The target is CL3_25670, a bacterial protein from the uncharacterized UPF0102 family; the sequence shown may be only one of its domains. The binder is a nanobody, a single antibody domain that reaches its target mainly through three loops, CDR1 to CDR3.

Target: MQEEKRRKGPAGRKSTRARGARHEELAAAFLEKQGYVILEKNFFCRTGEIDIIAREGDTLVFVEVKYRKDLAAGDPAEAVNERKQEKIRKAAAFYLYARGLSPEQPCRFDVVAILGSDFRLLRDAF

Starting nanobody: QVQLVESGGGLVQAGGSLRLSCAASGATRGFDISTWFRQAPGKEREFVAAVSENGRYITYLPSVKGRFTISRDNAKNTVYLQMSSLKPEDTAVYYCGGLGPISNSDEYLRLYWGQGTQVTVSS

The predicted pose of the binder on its target:
Amino acid sequence: MQEEKRRKGPAGRKSTRARGARHEELAAAFLEKQGYVILEKNFFCRTGEIDIIAREGDTLVFVEVKYRKDLAAGDPAEAVNERKQEKIRKAAAFYLYARGLSPEQPCRFDVVAILGSDFRLLRDAF
Amino acid sequence: QVQLVESGGGLVQAGGSLRLSCAASGATRGFDISTWFRQAPGKEREFVAAVSENGRYITYLPSVKGRFTISRDNAKNTVYLQMSSLKPEDTAVYYCGGLGPISNSDEYLRLYWGQGTQVTVSS
């Protein structure tokens, strides 16, 4: 059990972090099956975070994992909102800098949408 | 209809070992990804391990890495979780799962679960 987290879980409920970790690991395996090479999981920086960083061919892919128990909780295939997109793009830019990658590195932003038990890949989602 | 059946659970003393098995039936081919999760009383189901169909992608929950090994036997359509150096905090119901296609698209998979097998580690 990794720890809880250097932070505490939410009061009285299933920790969002623990739930995200469960889906992130399966999402990474799902992407590997699609031919992605998983480079990092849970990249975190001051400006944001990226759930999975992978490579598909020469393209560096930043992946957001979205989970919903059912459609009453929202459709995970819905577009990532603009504020979240901005945070992901800033974190991706920092990743390129921190890893010494060319600013001309081909990049793409994908989503793994999970509705209940159904996993779907949304390429080039934003 | 796809069915996953776990076996091999039981009561074991701390420091001991168990091997869990998960047999799949009703599927015409194996799953693209096989996985084990566990759930202790009062807690959420927790990822333990996953392995791809060709065995080349394997990942573990950090707290079990080095103690647990997931593997596949394709001839038997069976997935294993070898658990060693067991601790009381490993006590849980262990669930076998598999991700497989539900259409002709390999980009749309469904996660199936077994009924679970109890593992109890006494101190």
């Amino acid at each position: 059990m990794q720890e809880e987290k250097r932070r505490k879980g939410p009061a009285g409920r299933k920790s969002t972090r623990a739930r995200g970790a469960r889906h992130e690991e399966l999402a990474a395996a799902f992407l590997e099956k699609q031919g992605y090479v998983i480079l990092e999981k849970n990249f975190f920086c001051r400006t944001g975070e990226i759930d999975i960083i992978a490579r598909e061919g020469d393209t560096l892919v930043f992946v957001e994992v979205k989970y919903r128990k059912d459609l009453a909780a929202g459709d995970p295939a819905e577009a990532v909102n603009e504020r979240k997109q901005e945070k992901i793009r800033k974190a991706a830019a920092f990743y390129l800098y921190a890893r010494g990658l060319s600013p001309e590195q081909p990049c793409r932003f994908d989503v793994v949408a999970i509705l209940g038990s159904d996993f779907r890949l949304l390429r080039d989602a934003f | 209809q796809v069915q996953l059946v776990e076996s091999g659970g039981g009561l074991v003393q701390a420091g001991g070992s168990l091997r869990l098995s998960c047999a799949a039936s009703g599927a015409t081919r194996g799953f693209d990804i096989s996985t084990w999760f566990r759930q202790a009383p009062g807690k959420e189901r927790e990822f333990v391990a996953a392995v791809s169909e060709n065995g080349r992608y394997i990942t573990y929950l950090p707290s079990v890495k080095g103690r647990f090994t997931i593997s596949r036997d394709n001839a038997k359509n069976t997935v294993y979780l070898q658990m060693s150096s067991l601790k009381p905090e490993d006590t849980a119901v262990y669930y076998c799962g598999g991700l497989g296609p539900i259409s002709n698209s390999d980009e749309y998979l469904r996660l199936y679960w077994g009924q679970g097998t109890q593992v109890t580690v006494s101190s």

Every structure and every outcome below is a computer model's prediction, and none has been tested at the bench. Numbering runs sequentially along each chain, so it differs from the usual antibody schemes.

The site combines a helical face, from Ser15 to Gln34 of the target, with a strand, from Asp118 to Leu121. The helices offer a nonpolar patch (Leu26, Ala28, Ala29, Phe30) ringed by charged residues, including Arg22, Glu25, Glu32 and Lys33.

In the starting model, the binder's CDR3 runs along the target strand: Glu107, Leu109 and Leu111 form backbone hydrogen bonds with the target's Leu121, Phe119 and Ser117. The binder's Ile33 and Tyr57 cover the target's alanines, while its Asp32 and Glu53 pair with the target's Lys33. This design is the first incumbent.

### I33Q, E107L and L109I

This mutant carries one substitution in CDR1 and two in CDR3. It comes out far behind in the prediction, so the incumbent stays. Ile33 sat on the target's Ala29, Glu107 formed a salt bridge with Arg123, and Leu109 packed on Phe30. The mutant's own pose is too uncertain to read. One plausible cost is that leucine has no charge to offer Arg123, but the three effects cannot be separated.

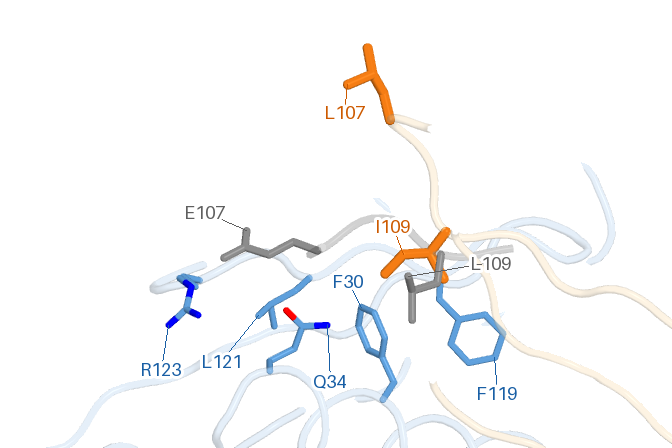
L109I and E107L laid onto the earlier design's pose, with the old side chains gray, the new ones orange and the target's Phe30, Gln34, Phe119, Leu121 and Arg123 blue. These views use one predicted model apiece and draw its polar contacts as dashes; the text follows the consensus of the predictions, so the two can differ.

### E107K and L109I

Here CDR3 changes at two neighboring contact positions. The mutant is a far poorer predicted binder, and the incumbent holds. Its modelled pose is again unreliable. Lysine replaces a negative charge with a positive one where the target presents Arg123, so repulsion probably contributes. L109I is present too, and its share is unknown.

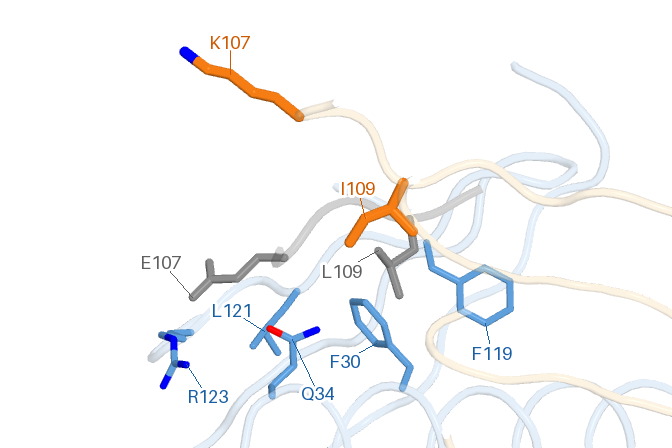
L109I and E107K laid onto the earlier design's pose, with the target's Phe30, Gln34, Phe119, Leu121 and Arg123.

### I33V and L111I

Both substitutions swap one nonpolar side chain for another. Even so, they are predicted to weaken binding by a large margin, and the incumbent remains. Ile33 packed on the target's Ala29; Leu111 packed on Leu26, Ser117 and Phe119. Valine is smaller than isoleucine and may fill less space against Ala29. With no trustworthy pose for the mutant, that stays a guess.

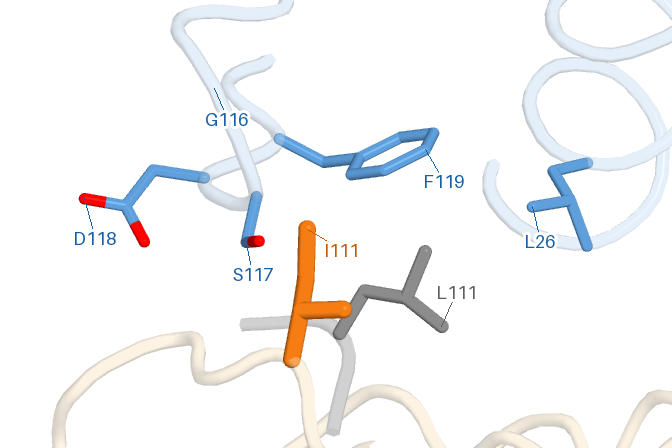
L111I laid onto the earlier design's pose, with the target's Leu26, Gly116, Ser117, Asp118 and Phe119.

### S52T and D106P

One substitution falls in CDR2, the other in CDR3. The predicted effect is positive, and this mutant becomes the new incumbent. Residue 52 makes only marginal contact either way, shifting from the target's Glu32 to Ala29. At 106 the hydrogen bond to Gln34 comes from the binder's backbone, and it survives the change to proline. Ile33 gains packing on Phe30 while Leu111 loses Leu26. These contacts do not clearly explain the gain.

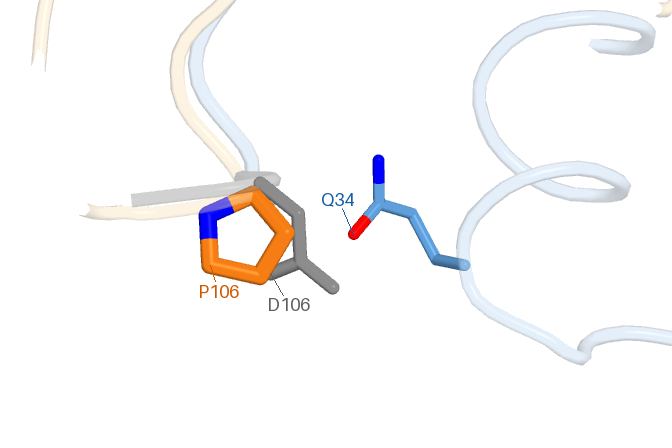
D106P beside the target's Gln34.

### E53D and P106L

This mutant shortens an acidic side chain in CDR2 and replaces the new proline. It is predicted to bind about as well as the incumbent, which is kept. Asp53 still forms the salt bridge with the target's Lys33, as expected when the charge is preserved, and Leu106 keeps the backbone bond to Gln34. Elsewhere, Leu111 regains Leu26, but the binder's Glu44 loses a salt bridge with Arg19.

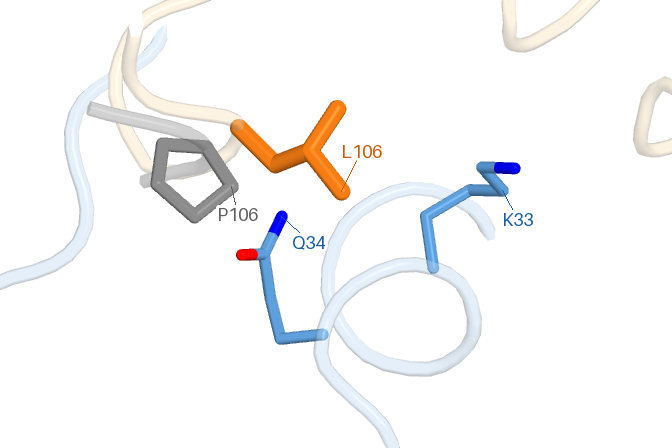
P106L with the target's Lys33 and Gln34.

### G100L, S103N and Y108F

All three substitutions lie in CDR3. Together they come out ahead in the prediction, and the mutant is carried forward as the incumbent. Residues 100 and 103 have no lasting contact with the target before or after. Tyr108 packed on Arg120; Phe108 packs on both Asp118 and Arg120. The aromatic ring is retained without its hydroxyl, which may suit this spot, though the trio's effects cannot be told apart.

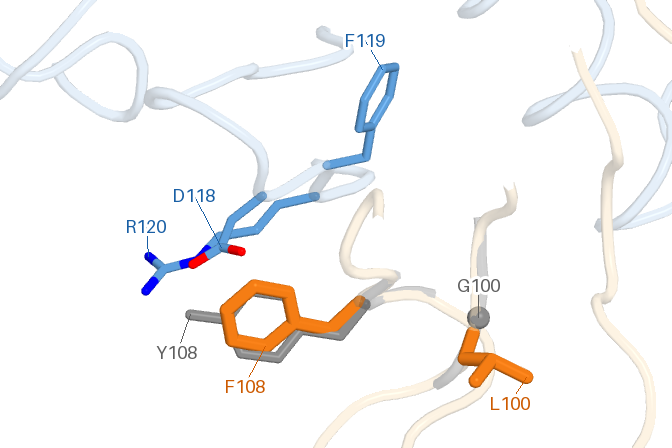
Y108F and G100L near the target's Asp118, Phe119 and Arg120.

### A50F and P106Q

A small CDR2 residue becomes a large one, and Pro106 becomes polar. The mutant falls far behind in the prediction, leaving the incumbent in place. Phe50 now packs on the target's Ala29, but Tyr57 loses Ala28 and Ala29, and Ile33 loses Phe30. The likely problem is bulk: phenylalanine seems to take space that Tyr57 was using. Gln106 keeps the backbone bond to Gln34.

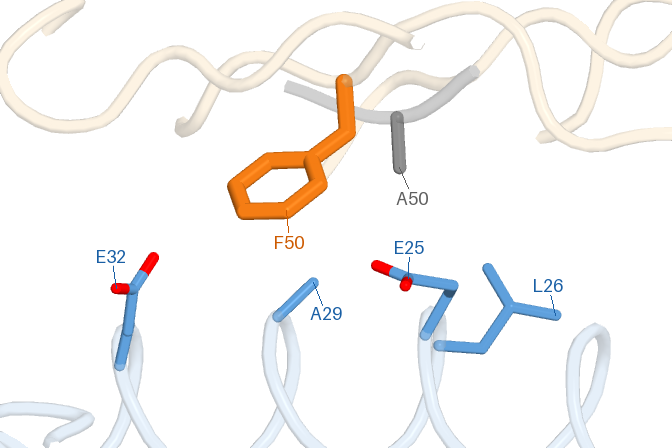
A50F among the target's Glu25, Leu26, Ala29 and Glu32.

### E53Y and R110W

Two charged residues become aromatic. Binding is predicted to weaken greatly, and the incumbent stays. Glu53 had a salt bridge with the target's Lys33, and Arg110 had one with Asp118. Tyr53 finds no lasting contact, while Trp110 packs on Ser117 and Asp118. Asp32 picks up a salt bridge with Lys33, but neither new side chain carries a charge, and that loss probably matters.

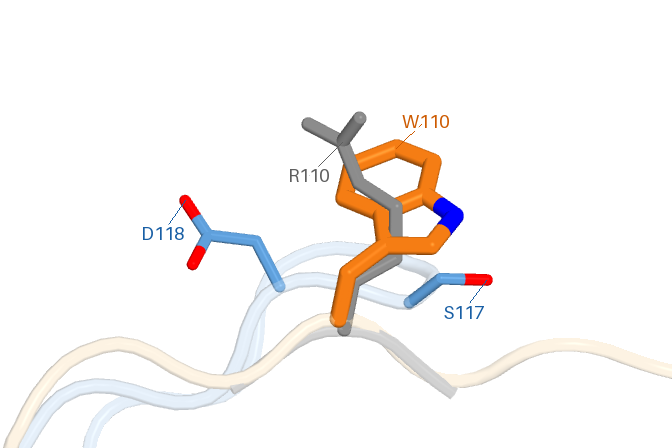
R110W with the target's Ser117 and Asp118.

### E53D, T59G and L111W

This mutant alters two CDR2 positions and one in CDR3. It is a much poorer predicted binder, so nothing is carried forward. Thr59 hydrogen-bonded to the target's Glu25 and Lys41, and Leu111 packed on Ser117 and Phe119. Glycine has no side chain with which to replace threonine's bonds, a likely part of the cost. The pose is too doubtful to show what tryptophan does.

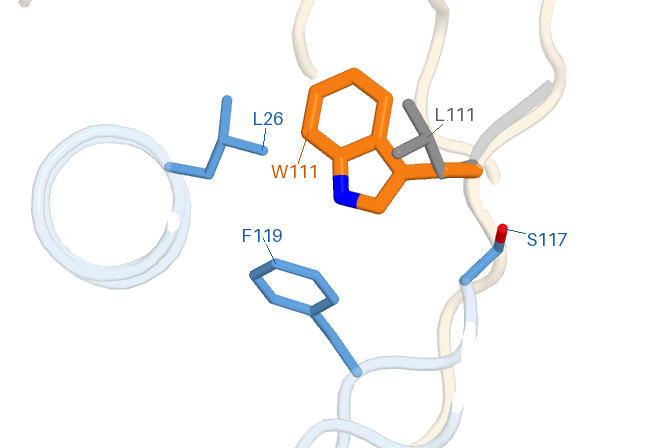
L111W with the target's Leu26, Ser117 and Phe119.

### D32F, L99F and L109P

One CDR1 and two CDR3 residues change. The predicted effect is strongly negative, and the incumbent survives. Asp32 lay against the target's Lys33, Leu99 against Phe119, and Leu109 both packed on Phe30 and shared backbone hydrogen bonding with Phe119. Proline lacks the backbone N–H of other residues, so it is probably a poor fit in that pairing. No dependable pose exists to confirm it.

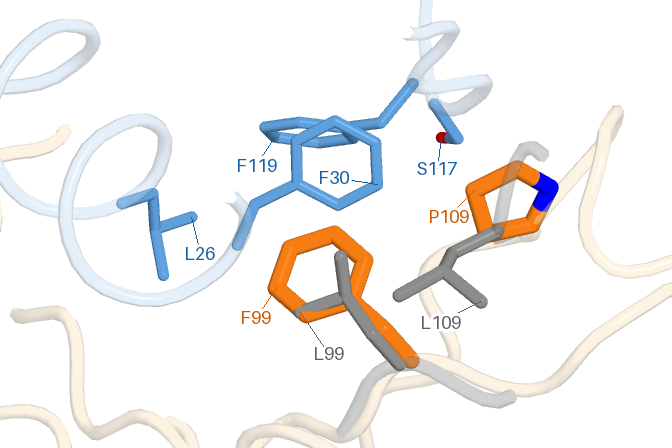
L109P and L99F laid onto the earlier design's pose, with the target's Leu26, Phe30, Ser117 and Phe119.

### Y57M and E107Y

An aromatic residue leaves CDR2 while another enters CDR3. The mutant comes out plainly behind in the prediction, and the incumbent is retained. Met57 still packs on the target's Ala28, Ala29 and Glu32 but loses Ile38 and the hydrogen bond to Lys41. Methionine has no hydroxyl to make that bond, which may explain part of the drop. Tyr107 gives up the salt bridge with Arg123, gains packing on Gln34 and keeps its backbone pairing with Leu121.

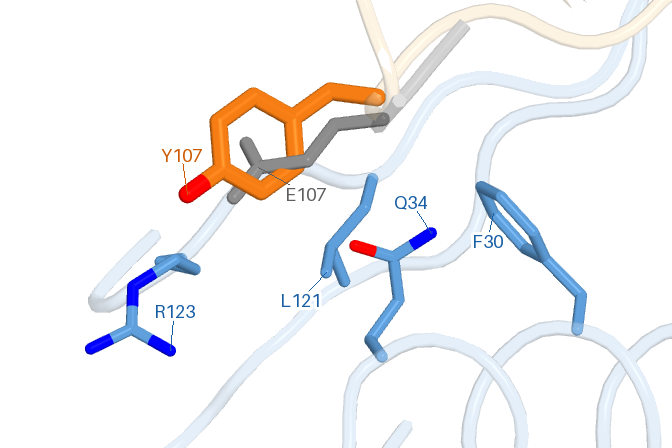
E107Y with the target's Phe30, Gln34, Leu121 and Arg123.

### S105D and L109V

Both substitutions are in CDR3. This is a better predicted binder, and it becomes the incumbent. Residue 105 has no lasting target contact before or after. Val109 still packs on the target's Phe30, adds Phe119 and keeps the backbone pairing there; a smaller nonpolar side chain may simply fit well. Leu111 regains Leu26 but loses Phe119, and Ile33 loses Phe30. The pair's separate contributions are unknown.

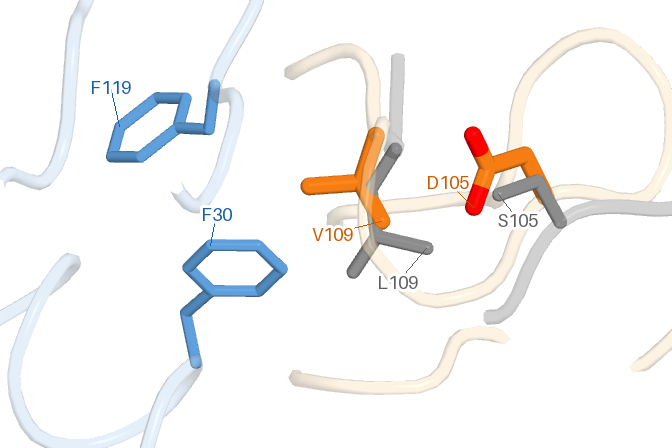
L109V and S105D near the target's Phe30 and Phe119.

### F108Y, V109P and L111I

Three nearby CDR3 positions change, with F108Y restoring an earlier residue. The mutant is predicted to bind far more weakly, and the incumbent stays. Phe108 packed on the target's Asp118 and Arg120, while Val109 and Leu111 paired through their backbones with Phe119 and Ser117. As before, proline at 109 is a likely disruption to that pairing. The model gives no firm pose, so the other two cannot be judged.

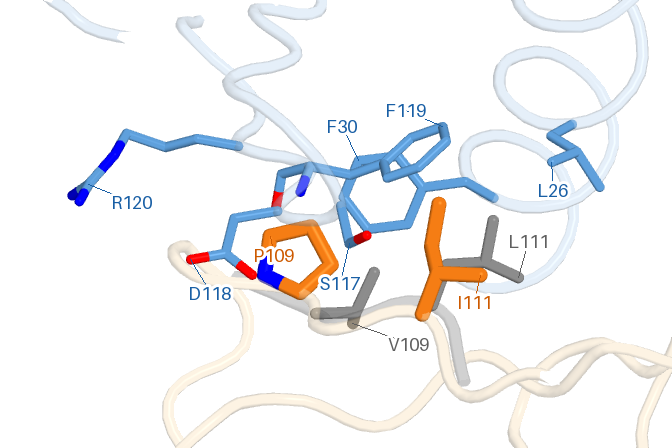
L111I and V109P laid onto the earlier design's pose, with the target's Leu26, Phe30, Ser117, Asp118, Phe119 and Arg120.

### I33L and Y57R

This mutant reshapes the contact with the target's helices. It lands far behind in the prediction, and the incumbent holds. Leu33 keeps Ala29 but loses Lys33. Arg57 gains a salt bridge with Glu32, yet gives up packing on Ala28, Ala29 and Ile38 and the bond to Lys41. Thr59 loses its hydrogen bonds as well. A charged side chain is probably a poor substitute for an aromatic ring over this largely nonpolar patch.

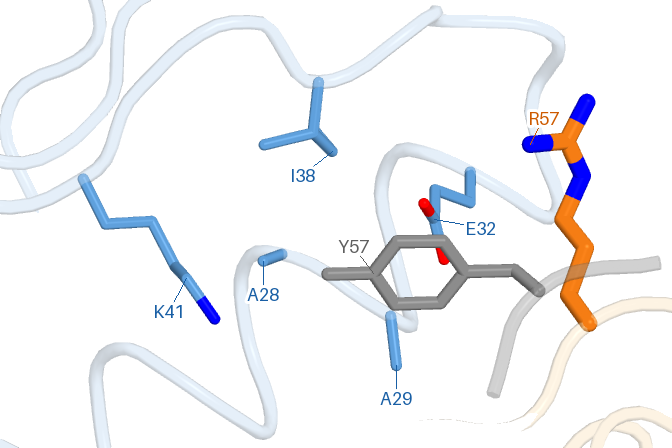
Y57R among the target's Ala28, Ala29, Glu32, Ile38 and Lys41.

### Y57T and E107K

Position 57 becomes small, and position 107 becomes positive. Binding is predicted to suffer badly, so the incumbent remains. Thr57 touches only the target's Glu32, and Thr59 loses its bonds to Glu25 and Lys41. Lys107 keeps the backbone pairing and the packing on Leu121, but now sits close to Arg123. Like charges repel, which likely adds to the loss.

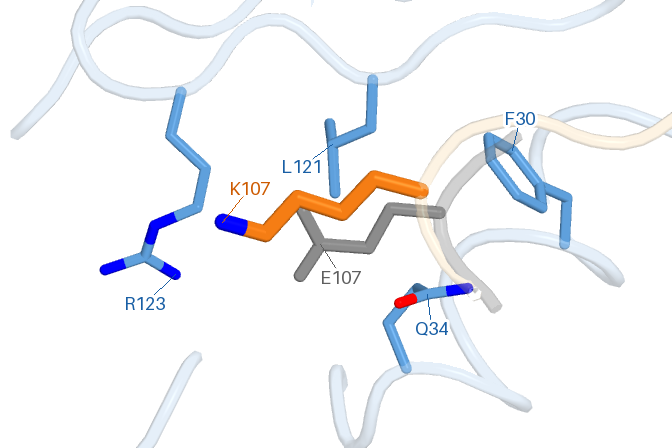
E107K with the target's Phe30, Gln34, Leu121 and Arg123.

### G30P and E107Y

One substitution is in CDR1, the other in CDR3. The mutant is roughly level with the incumbent in the prediction and does not replace it. Residue 30 has no lasting target contact either way. Tyr107 loses the salt bridge but packs on the target's Gln34, Leu121 and Arg123, which may compensate. Ile33 gains Phe30, while Tyr57 and Thr59 lose their hydrogen bonds to Lys41.

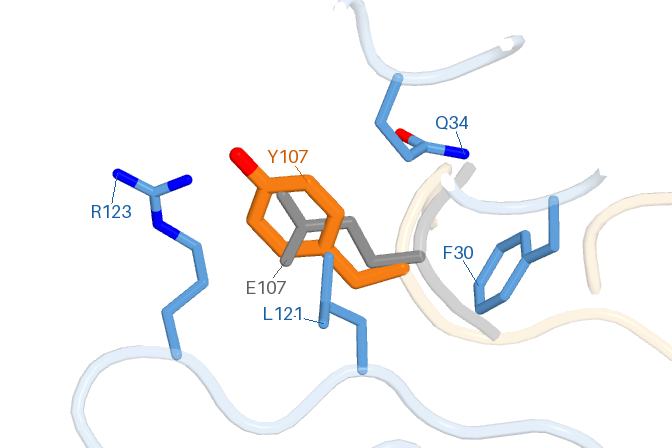
E107Y with the target's Phe30, Gln34, Leu121 and Arg123.

### The final design

The overall best is the mutant that introduced S105D and L109V. It differs from the start by S52T, G100L, S103N, S105D, D106P, Y108F and L109V, and is a far better predicted binder than the starting design.

Final nanobody: QVQLVESGGGLVQAGGSLRLSCAASGATRGFDISTWFRQAPGKEREFVAAVTENGRYITYLPSVKGRFTISRDNAKNTVYLQMSSLKPEDTAVYYCGGLLPINNDPEFVRLYWGQGTQVTVSS

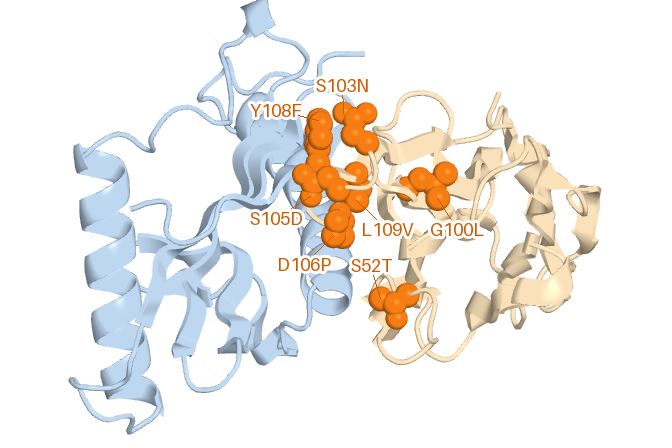
The whole final complex, with the target pale blue, the binder pale orange and the side chains that differ from the start as orange spheres.

### What this target wants from a binder

The predictions favor a CDR3 that pairs through its backbone with the target's strand and carries nonpolar side chains at 109 and 111. Valine is the best supported choice at 109; mutants with isoleucine or proline there fell far behind. At 111 leucine stays, since isoleucine and tryptophan appeared only in failing groups. Phenylalanine at 108 belongs to a winning trio, so its own value is unproven.

Over the target's alanines, the predictions favor isoleucine at 33 and tyrosine at 57, whose ring packs while its hydroxyl can reach Lys41. Every mutant that changed either one fared worse, always alongside another substitution. Keeping residue 50 small appears to leave Tyr57 room, and Thr59 adds hydrogen bonds.

Charge should complement the target: acidic at 32 and 53 facing Lys33, and basic at 110 facing Asp118. At 107, glutamate suits Arg123 and tyrosine may be tolerated, but lysine is best avoided. At 106, where the contact is through the backbone, proline and leucine look similar.

Most of these substitutions were tried in combination, so each lesson is a lead to test one change at a time.